# Minibinder substitutions against a YgaP-like membrane protein

The target is the inner membrane protein YgaP-like transmembrane domain-containing protein from Lachnospiraceae, possibly a single domain of it.

Target sequence: MDILKSTEKRRVIKARLKNILPPTGQRVFLRTDPLCNMDIRSKTIRNLKIYKNCDIDEITERIRDLNLEWDTERIIEANAAILTVLFSYLGIKTGRSWFNLTAAVGICLLVHSLQGWCPILPFLRKKGIRTENEINNEKIALKILRKDFEKDYTTVEELLGMVEKQ

Starting minibinder, 83 residues: SEKIKELRKKLEITTEIMIEITDEIYNFIEDNRDEIYDGLFNDNFSDDDIAKVAKVIILIFMLLWYFIDYQVIDSELKIEEEQ

Predicted complex (target, then binder):
Amino acid sequence: MDILKSTEKRRVIKARLKNILPPTGQRVFLRTDPLCNMDIRSKTIRNLKIYKNCDIDEITERIRDLNLEWDTERIIEANAAILTVLFSYLGIKTGRSWFNLTAAVGICLLVHSLQGWCPILPFLRKKGIRTENEINNEKIALKILRKDFEKDYTTVEELLGMVEKQ
Amino acid sequence: SEKIKELRKKLEITTEIMIEITDEIYNFIEDNRDEIYDGLFNDNFSDDDIAKVAKVIILIFMLLWYFIDYQVIDSELKIEEEQ
């Protein structure tokens, strides 16, 4: 009986943690307006339909462009970093009240890291800015169209190398 | 394309603004090197020194947001040209 209570208590704790801390690759998606998510998915499907009929060189060029695309997570990090530098500098040089804004930026970044949401997220998603996972999904689909995974392999090292290939 | 022409014009304008901001950052730093250094590193600073450091940071922030716009426009143009 006490073992069953301990197991159930652990299960309840794990469920609460998953609600507060969503999966790494999905946290931004889960905090985005479903209509924005549908629009982004539709655009990715449109892009894949276009490239399905393209030759291998054009698909390779698209993959290279996707490797350079800034994801939602990177933009949020850059935004928070620049504001942290600005508000901390003003806090040191003009008055300590500016550190309240530094703390606010830090709290917003923590919320983004833990739960996926931040104040600029709705704006970025409406512009069609994609998460790293969404960009990778298009890249993987393009690599399947390019037939990257139809080669034989004998070792796990070779299998990983096939996935890592540009 | 009327859509392709519109996107190319938007991309050109966005690119020109990014170049202007980049040039302003470079020229402003060169023209105000001592004041920016004093605002960052010296204890003997003025309100003008602080404003100049803040201006550099704000220009970098503006450049980030224009780059985000550039990425959105460039991505759409490439897809339209492939069609």

The site is mostly helical. Its middle is a largely hydrophobic surface that includes target Trp70, Ile75, Asn79, Ile82, Leu83 and Leu86, and the binder's second helix lies along it. At one end, target Tyr89 and Lys93 meet the region where the binder's two helices join. At the other, the binder's C-terminal stretch faces target Arg46, Glu58 and Asp65.

All structures here are computed rather than measured, as is every gain, loss or lack of change. Each step is made on the working design, the best variant so far, and compared with it.

## 1. E82K

Binder Glu82, at the end of helix 2, rests against target Ile50, Tyr51 and Cys54, close to the like charge of target Glu58. With lysine here, predicted affinity rises, and E82K enters the working design. Lys82 still touches target Ile50 and Tyr51 and forms a salt bridge with Glu58, so the gain probably comes from turning repulsion into attraction.

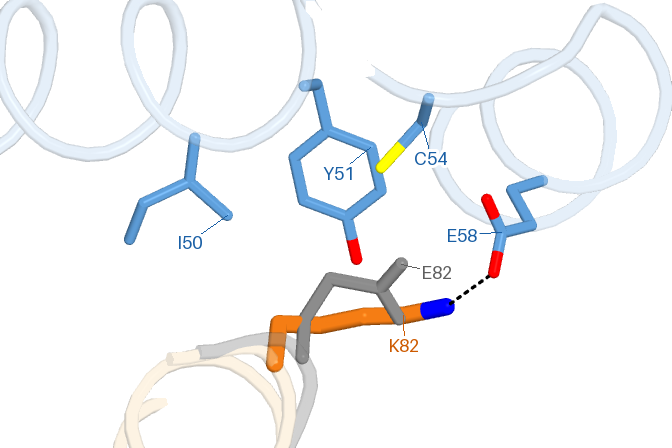
E82K beside target Ile50, Tyr51, Cys54 and Glu58, with the old side chain gray, the new one orange and target residues blue. These views use one predicted model apiece and draw its polar contacts as dashes; a bond that most other predictions lack is treated as absent in the text.

## 2. D43E

Binder Asp43 sits in the loop between the helices and has no stable contact with the target. Predicted affinity is essentially unchanged, and aspartate stays. Glutamate carries the same charge slightly farther but finds no steady partner either.

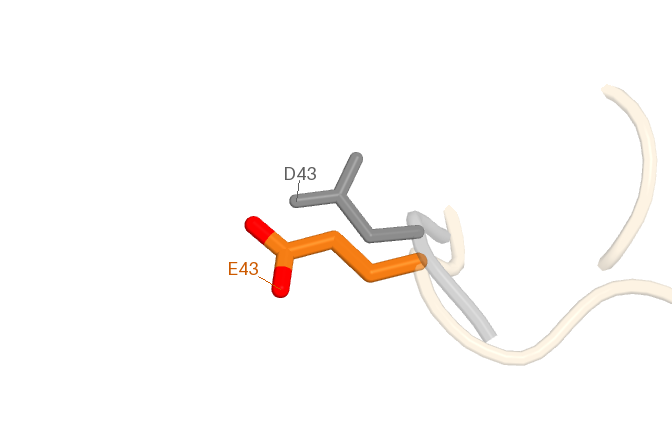
D43E, with no target residue near enough to draw.

## 3. F45T

Binder Phe45, also in the loop, leans on target Lys93. The substitution is expected to help and is carried forward. Thr45 only grazes the lysine, but binder Asn42 gains a backbone hydrogen bond to it. Removing the bulky ring may let the loop settle more favorably around Lys93.

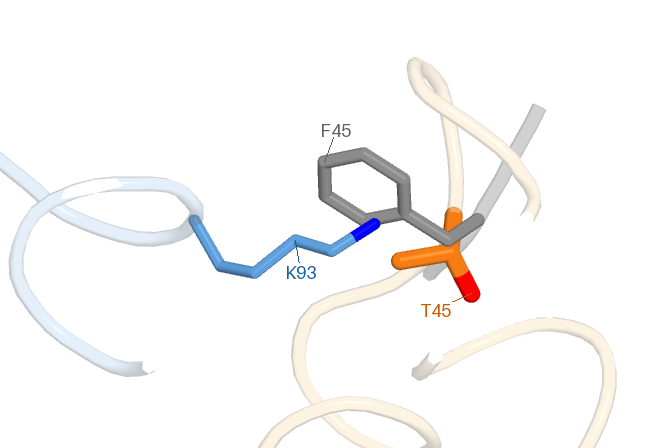
F45T next to target Lys93.

## 4. I50R and D69W

On helix 2, binder Ile50 contacts target Lys93, and binder Asp69 forms a salt bridge with target Lys127. Predicted affinity falls sharply, and both substitutions are dropped.

Arg50 hydrogen-bonds to target Thr94 but brings a positive charge beside Lys93, while Trp69 touches Lys127 without pairing its charge. Binder Trp65 trades target Ile120 for Asn79, and binder Gln71 loses its hydrogen bond to the backbone of target Trp70. Either substitution could be responsible.

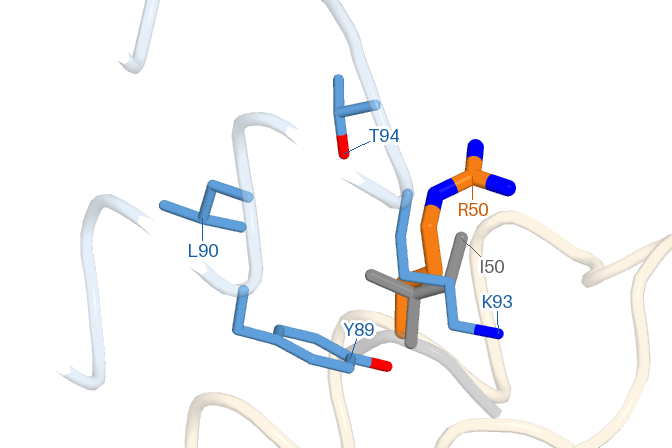
I50R among target Tyr89, Leu90, Lys93 and Thr94.

## 5. L40K and I50L

Binder Leu40, in helix 1, brushes target Tyr89 and Lys93, and binder Ile50 lies against that same lysine. The pair is expected to hurt considerably and is not kept.

Lys40 has no stable target contact, while Leu50 touches Tyr89 and Lys93. Binder Gly39 loses its backbone hydrogen bonds to both residues, a plausible cause that cannot be assigned to one substitution.

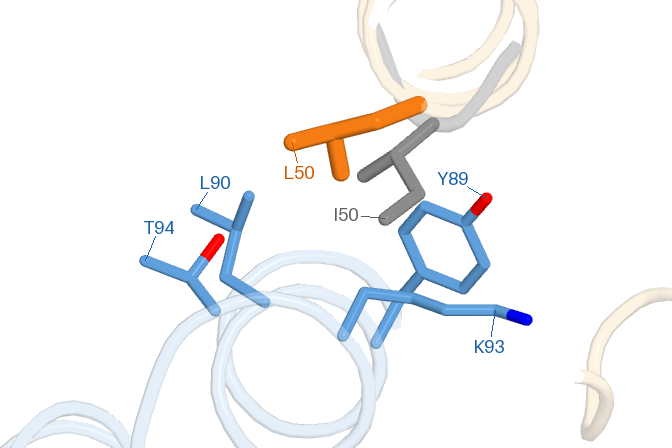
I50L with target Tyr89, Leu90, Lys93 and Thr94.

## 6. L64Q

Binder Leu64, midway along helix 2, nestles against target Trp70, Ala78 and Ile82. Predicted affinity holds about level, so leucine remains. Gln64 lightly touches those residues plus target Ile75 and Asn79, and binder Trp65 and Gln71 gain contacts with target Asn79 and Glu69, respectively. Glutamine may be long enough to cover this patch despite its polarity.

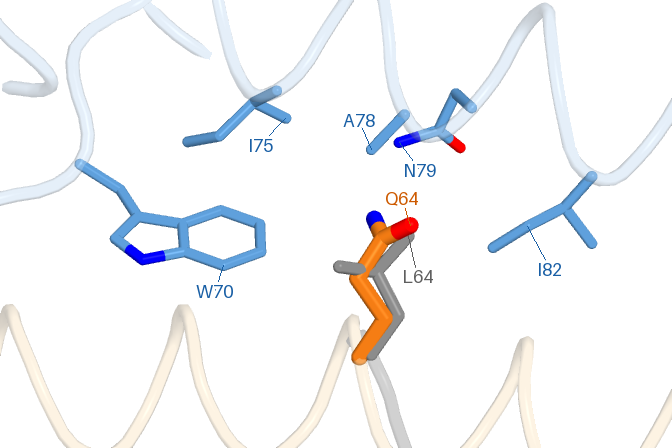
L64Q facing target Trp70, Ile75, Ala78, Asn79 and Ile82.

## 7. L64V and E80K

Binder Leu64 contacts target Trp70, Ala78 and Ile82, while binder Glu80, late in helix 2, forms a salt bridge with target Arg46. The pair is expected to make little difference, and neither is retained.

Val64 keeps only the Ile82 contact, and Lys80 sits near the like charge of Arg46. Binder Trp65 gains a contact with target Asn79, but the contacts do not readily explain why these apparent losses are tolerated.

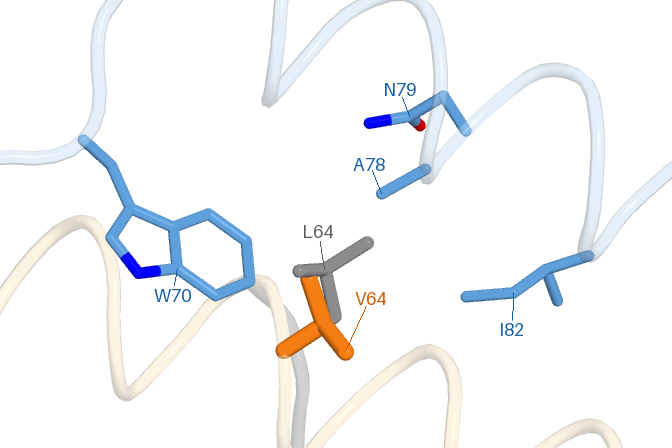
L64V with target Trp70, Ala78, Asn79 and Ile82.

## 8. I50D

Binder Ile50, which rests on target Lys93, now changes alone. Predicted affinity falls steeply, and isoleucine stays.

Asp50 still touches Lys93 but forms no salt bridge. New contacts elsewhere, including a hydrogen bond from binder Thr45 to that lysine, do not compensate. The position probably needs a nonpolar side chain beside the lysine's hydrocarbon stem, and aspartate is also a poor helix former.

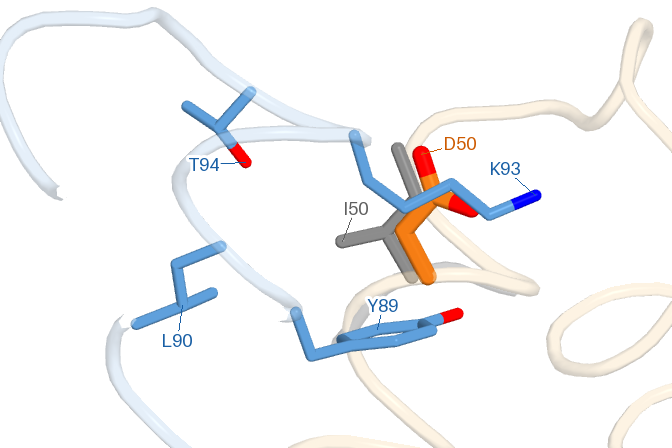
I50D near target Tyr89, Leu90, Lys93 and Thr94.

## 9. A54V

Binder Ala54, in helix 2, only just reaches target Leu86, Tyr89 and Leu90. Predicted affinity scarcely moves, and the working design keeps alanine. Valine makes fuller contact with these residues, and binder Thr45 gains a hydrogen bond to target Lys93. There seems to be room here, though filling it brings no clear benefit.

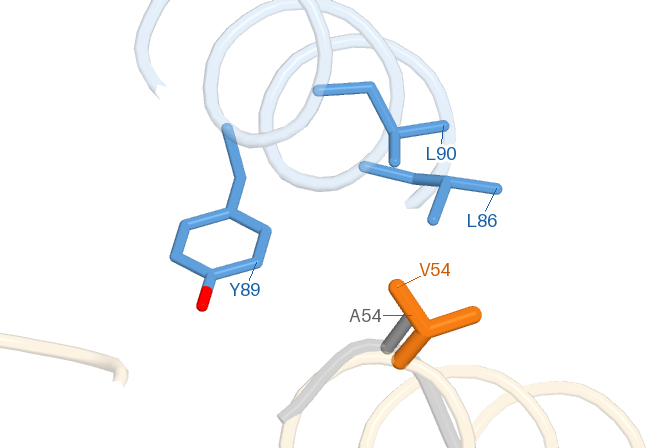
A54V against target Leu86, Tyr89 and Leu90.

## 10. L64A

This substitution shortens binder Leu64, the neighbor of target Trp70, Ala78 and Ile82, to a methyl group. It is expected to hurt badly and is discarded.

Ala64 retains only a faint contact with Ile82. Hydrogen bonds also disappear between binder Trp65 and target Asn79, and between binder Gln71 and the target Trp70 backbone. Since the glutamine and valine variants are tolerated, the likely requirement is some minimum bulk.

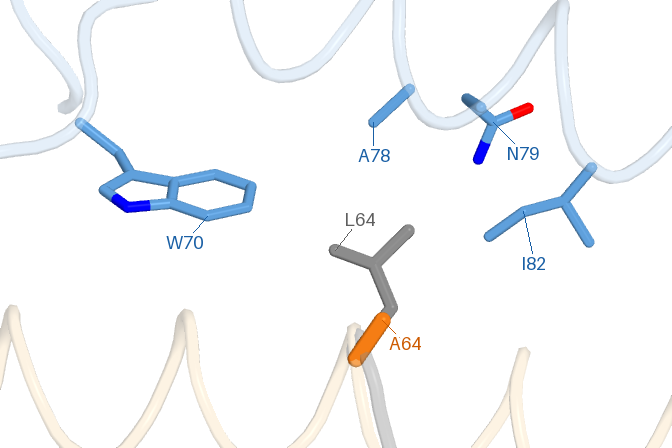
L64A opposite target Trp70, Ala78, Asn79 and Ile82.

## 11. I50Y

Binder Ile50, alongside target Lys93, becomes aromatic. Predicted affinity falls, so the working design is unchanged. Tyr50 reaches target Lys93 and Thr94, and binder Asp43 gains a salt bridge with the lysine, but binder Gly39 and Asn42 lose their backbone hydrogen bonds to it. The larger ring may disturb how Lys93 meets the loop.

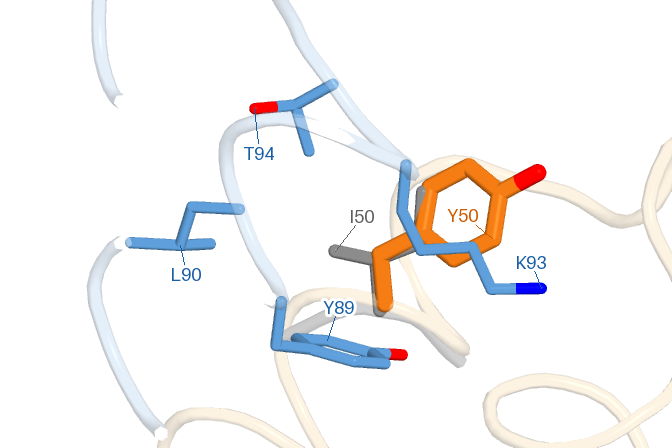
I50Y beside target Tyr89, Leu90, Lys93 and Thr94.

## 12. F41Y and F61H

Binder Phe41, in helix 1, skims target Lys93, and binder Phe61, in helix 2, lies over target Asn79, Ile82 and Leu83. Together the substitutions are expected to help, and both join the working design.

Tyr41 has no steady target contact. His61 keeps the Ile82 and Leu83 contacts and hydrogen-bonds to Asn79, which binder Trp65 now also lies against. A ring with polar nitrogens plausibly suits an amide surrounded by nonpolar residues, although neither substitution is tested alone.

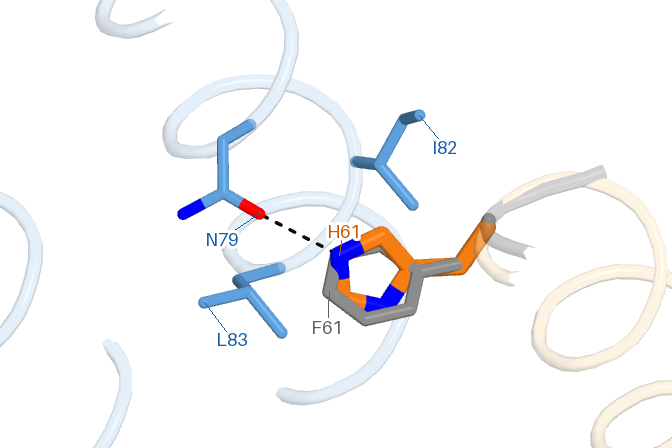
F61H with target Asn79, Ile82 and Leu83.

## 13. V53E

Binder Val53, in helix 2, sits against target Tyr89. With glutamate, predicted affinity falls, and valine is kept.

Glu53 touches and hydrogen-bonds to Tyr89, but the tyrosine loses its hydrogen bond with the binder Gly39 backbone and a contact it has by now with binder Ile50. Binder Val72 also parts from target Ile129. The new bond may come at the expense of a better arrangement around the ring.

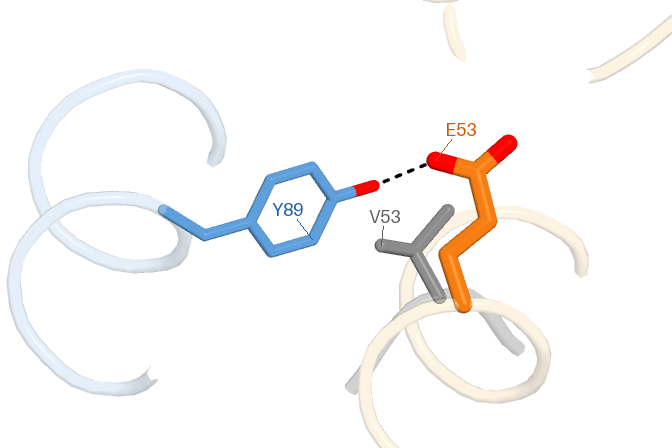
V53E next to target Tyr89.

## 14. G39A and D43E

Binder Gly39, late in helix 1, makes backbone hydrogen bonds to target Tyr89 and Lys93, and binder Asp43 now grazes Lys93. The expected effect is neutral, and neither substitution is adopted. Ala39 preserves the bonds and Glu43 remains marginal, which fits the lack of change.

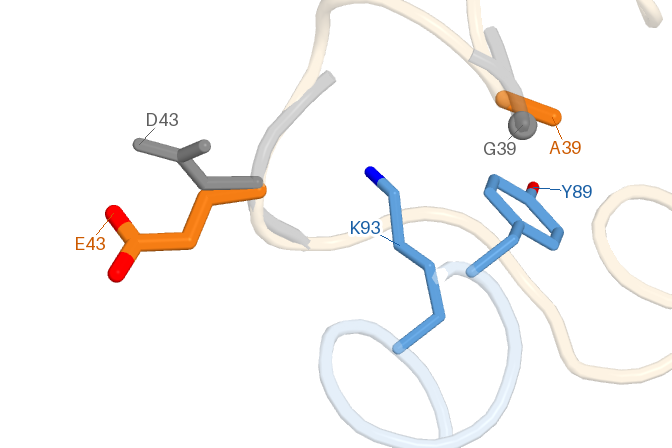
G39A and D43E with target Tyr89 and Lys93.

## 15. G39A

Binder Gly39, with its bonds to target Tyr89 and Lys93, changes on its own. Predicted affinity again stays about the same, and glycine remains. The bonds persist, although binder Val72 loses touch with target Ile129. Because they use the backbone, an added methyl group probably matters little.

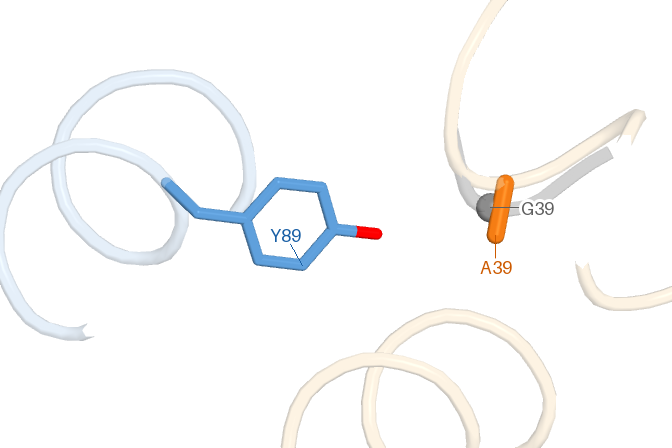
G39A beside target Tyr89.

## 16. N42D

Binder Asn42, in the loop, hydrogen-bonds through its backbone to target Lys93. Aspartate is expected neither to help nor to hurt and is not carried forward. Asp42 keeps that bond, and binder Thr45 gains one to the same lysine. The new charge forms no salt bridge, which may be why it adds little.

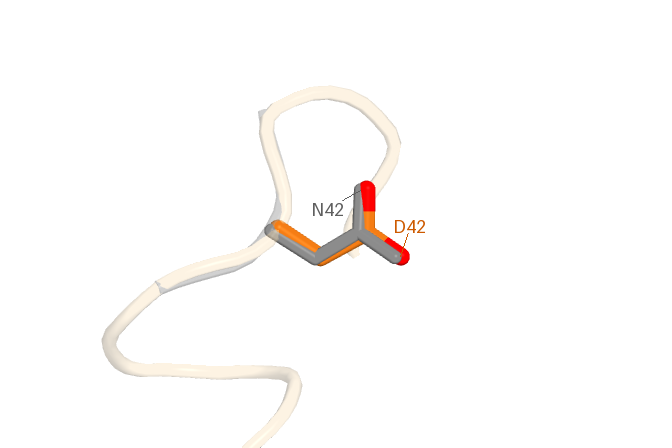
N42D, with no target residue close enough to appear.

## 17. I50L and K78R

Binder Ile50 contacts target Tyr89 and Lys93, while binder Lys78, far along helix 2, forms a salt bridge with target Asp65. Predicted affinity falls, and the pair is set aside.

Arg78 preserves the salt bridge, whereas Leu50 keeps Lys93 but exchanges Tyr89 for target Thr94. Leucine's different branching may fit less well, as step 5 also suggests, but neither step isolates it.

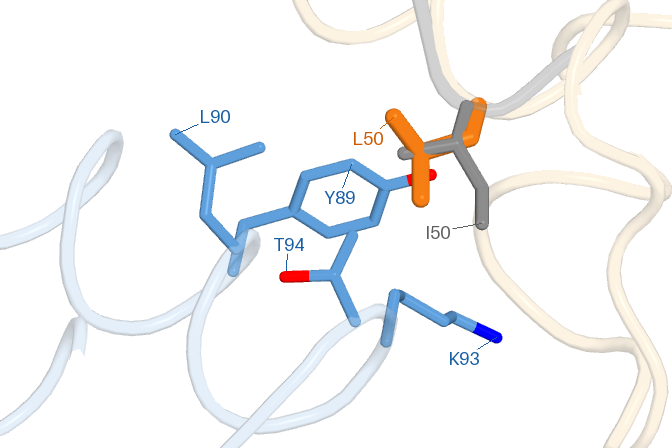
I50L among target Tyr89, Leu90, Lys93 and Thr94.

## The final design

The best variant is the working design from step 12, carrying F41Y, F45T, F61H and E82K. Its predicted affinity is far above that of the starting design, and its interface is modelled with confidence.

Final sequence: SEKIKELRKKLEITTEIMIEITDEIYNFIEDNRDEIYDGLYNDNTSDDDIAKVAKVIILIHMLLWYFIDYQVIDSELKIEEKQ

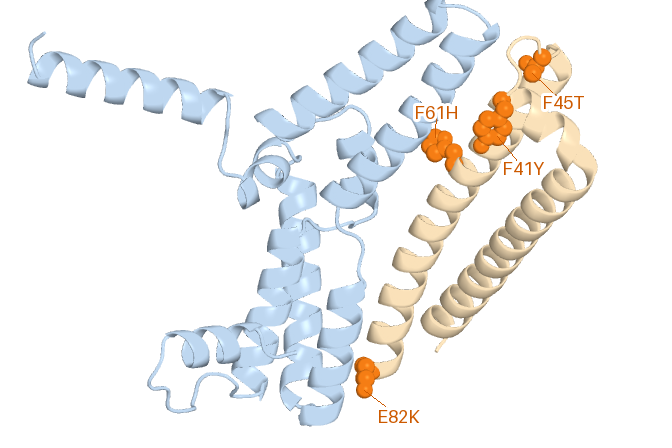
The final complex, with the target pale blue, the binder pale orange and side chains that differ from the start as orange spheres.

## What this target wants from a binder

The predictions favor a long helix with a nonpolar center. Binder Ile57 and Ile58 cover target Leu86, binder Leu64 and Phe67 meet target Trp70, and binder Ile68 meets target Ile75. Binder Trp65 lies against target Ile120, Phe123 and Leu124, and both it and binder His61 hydrogen-bond to target Asn79. Binder position 64 tolerates glutamine but appears to need more bulk than alanine.

Around target Tyr89 and Lys93, the favored arrangement has branched nonpolar residues at binder positions 50 and 53, threonine rather than phenylalanine at 45, and backbone hydrogen bonds from 39 and 42. Replacing binder Ile50 is best avoided, since every variant that does so is predicted to bind more weakly, as is the one with glutamate at 53.

Toward the binder's C-terminus, the predictions favor a positive residue at position 82, opposite target Glu58. Binder Asp69, Lys78 and Glu80 pair with target Lys127, Asp65 and Arg46, respectively, although none is changed alone and a variant with the charge reversed at 80 is tolerated.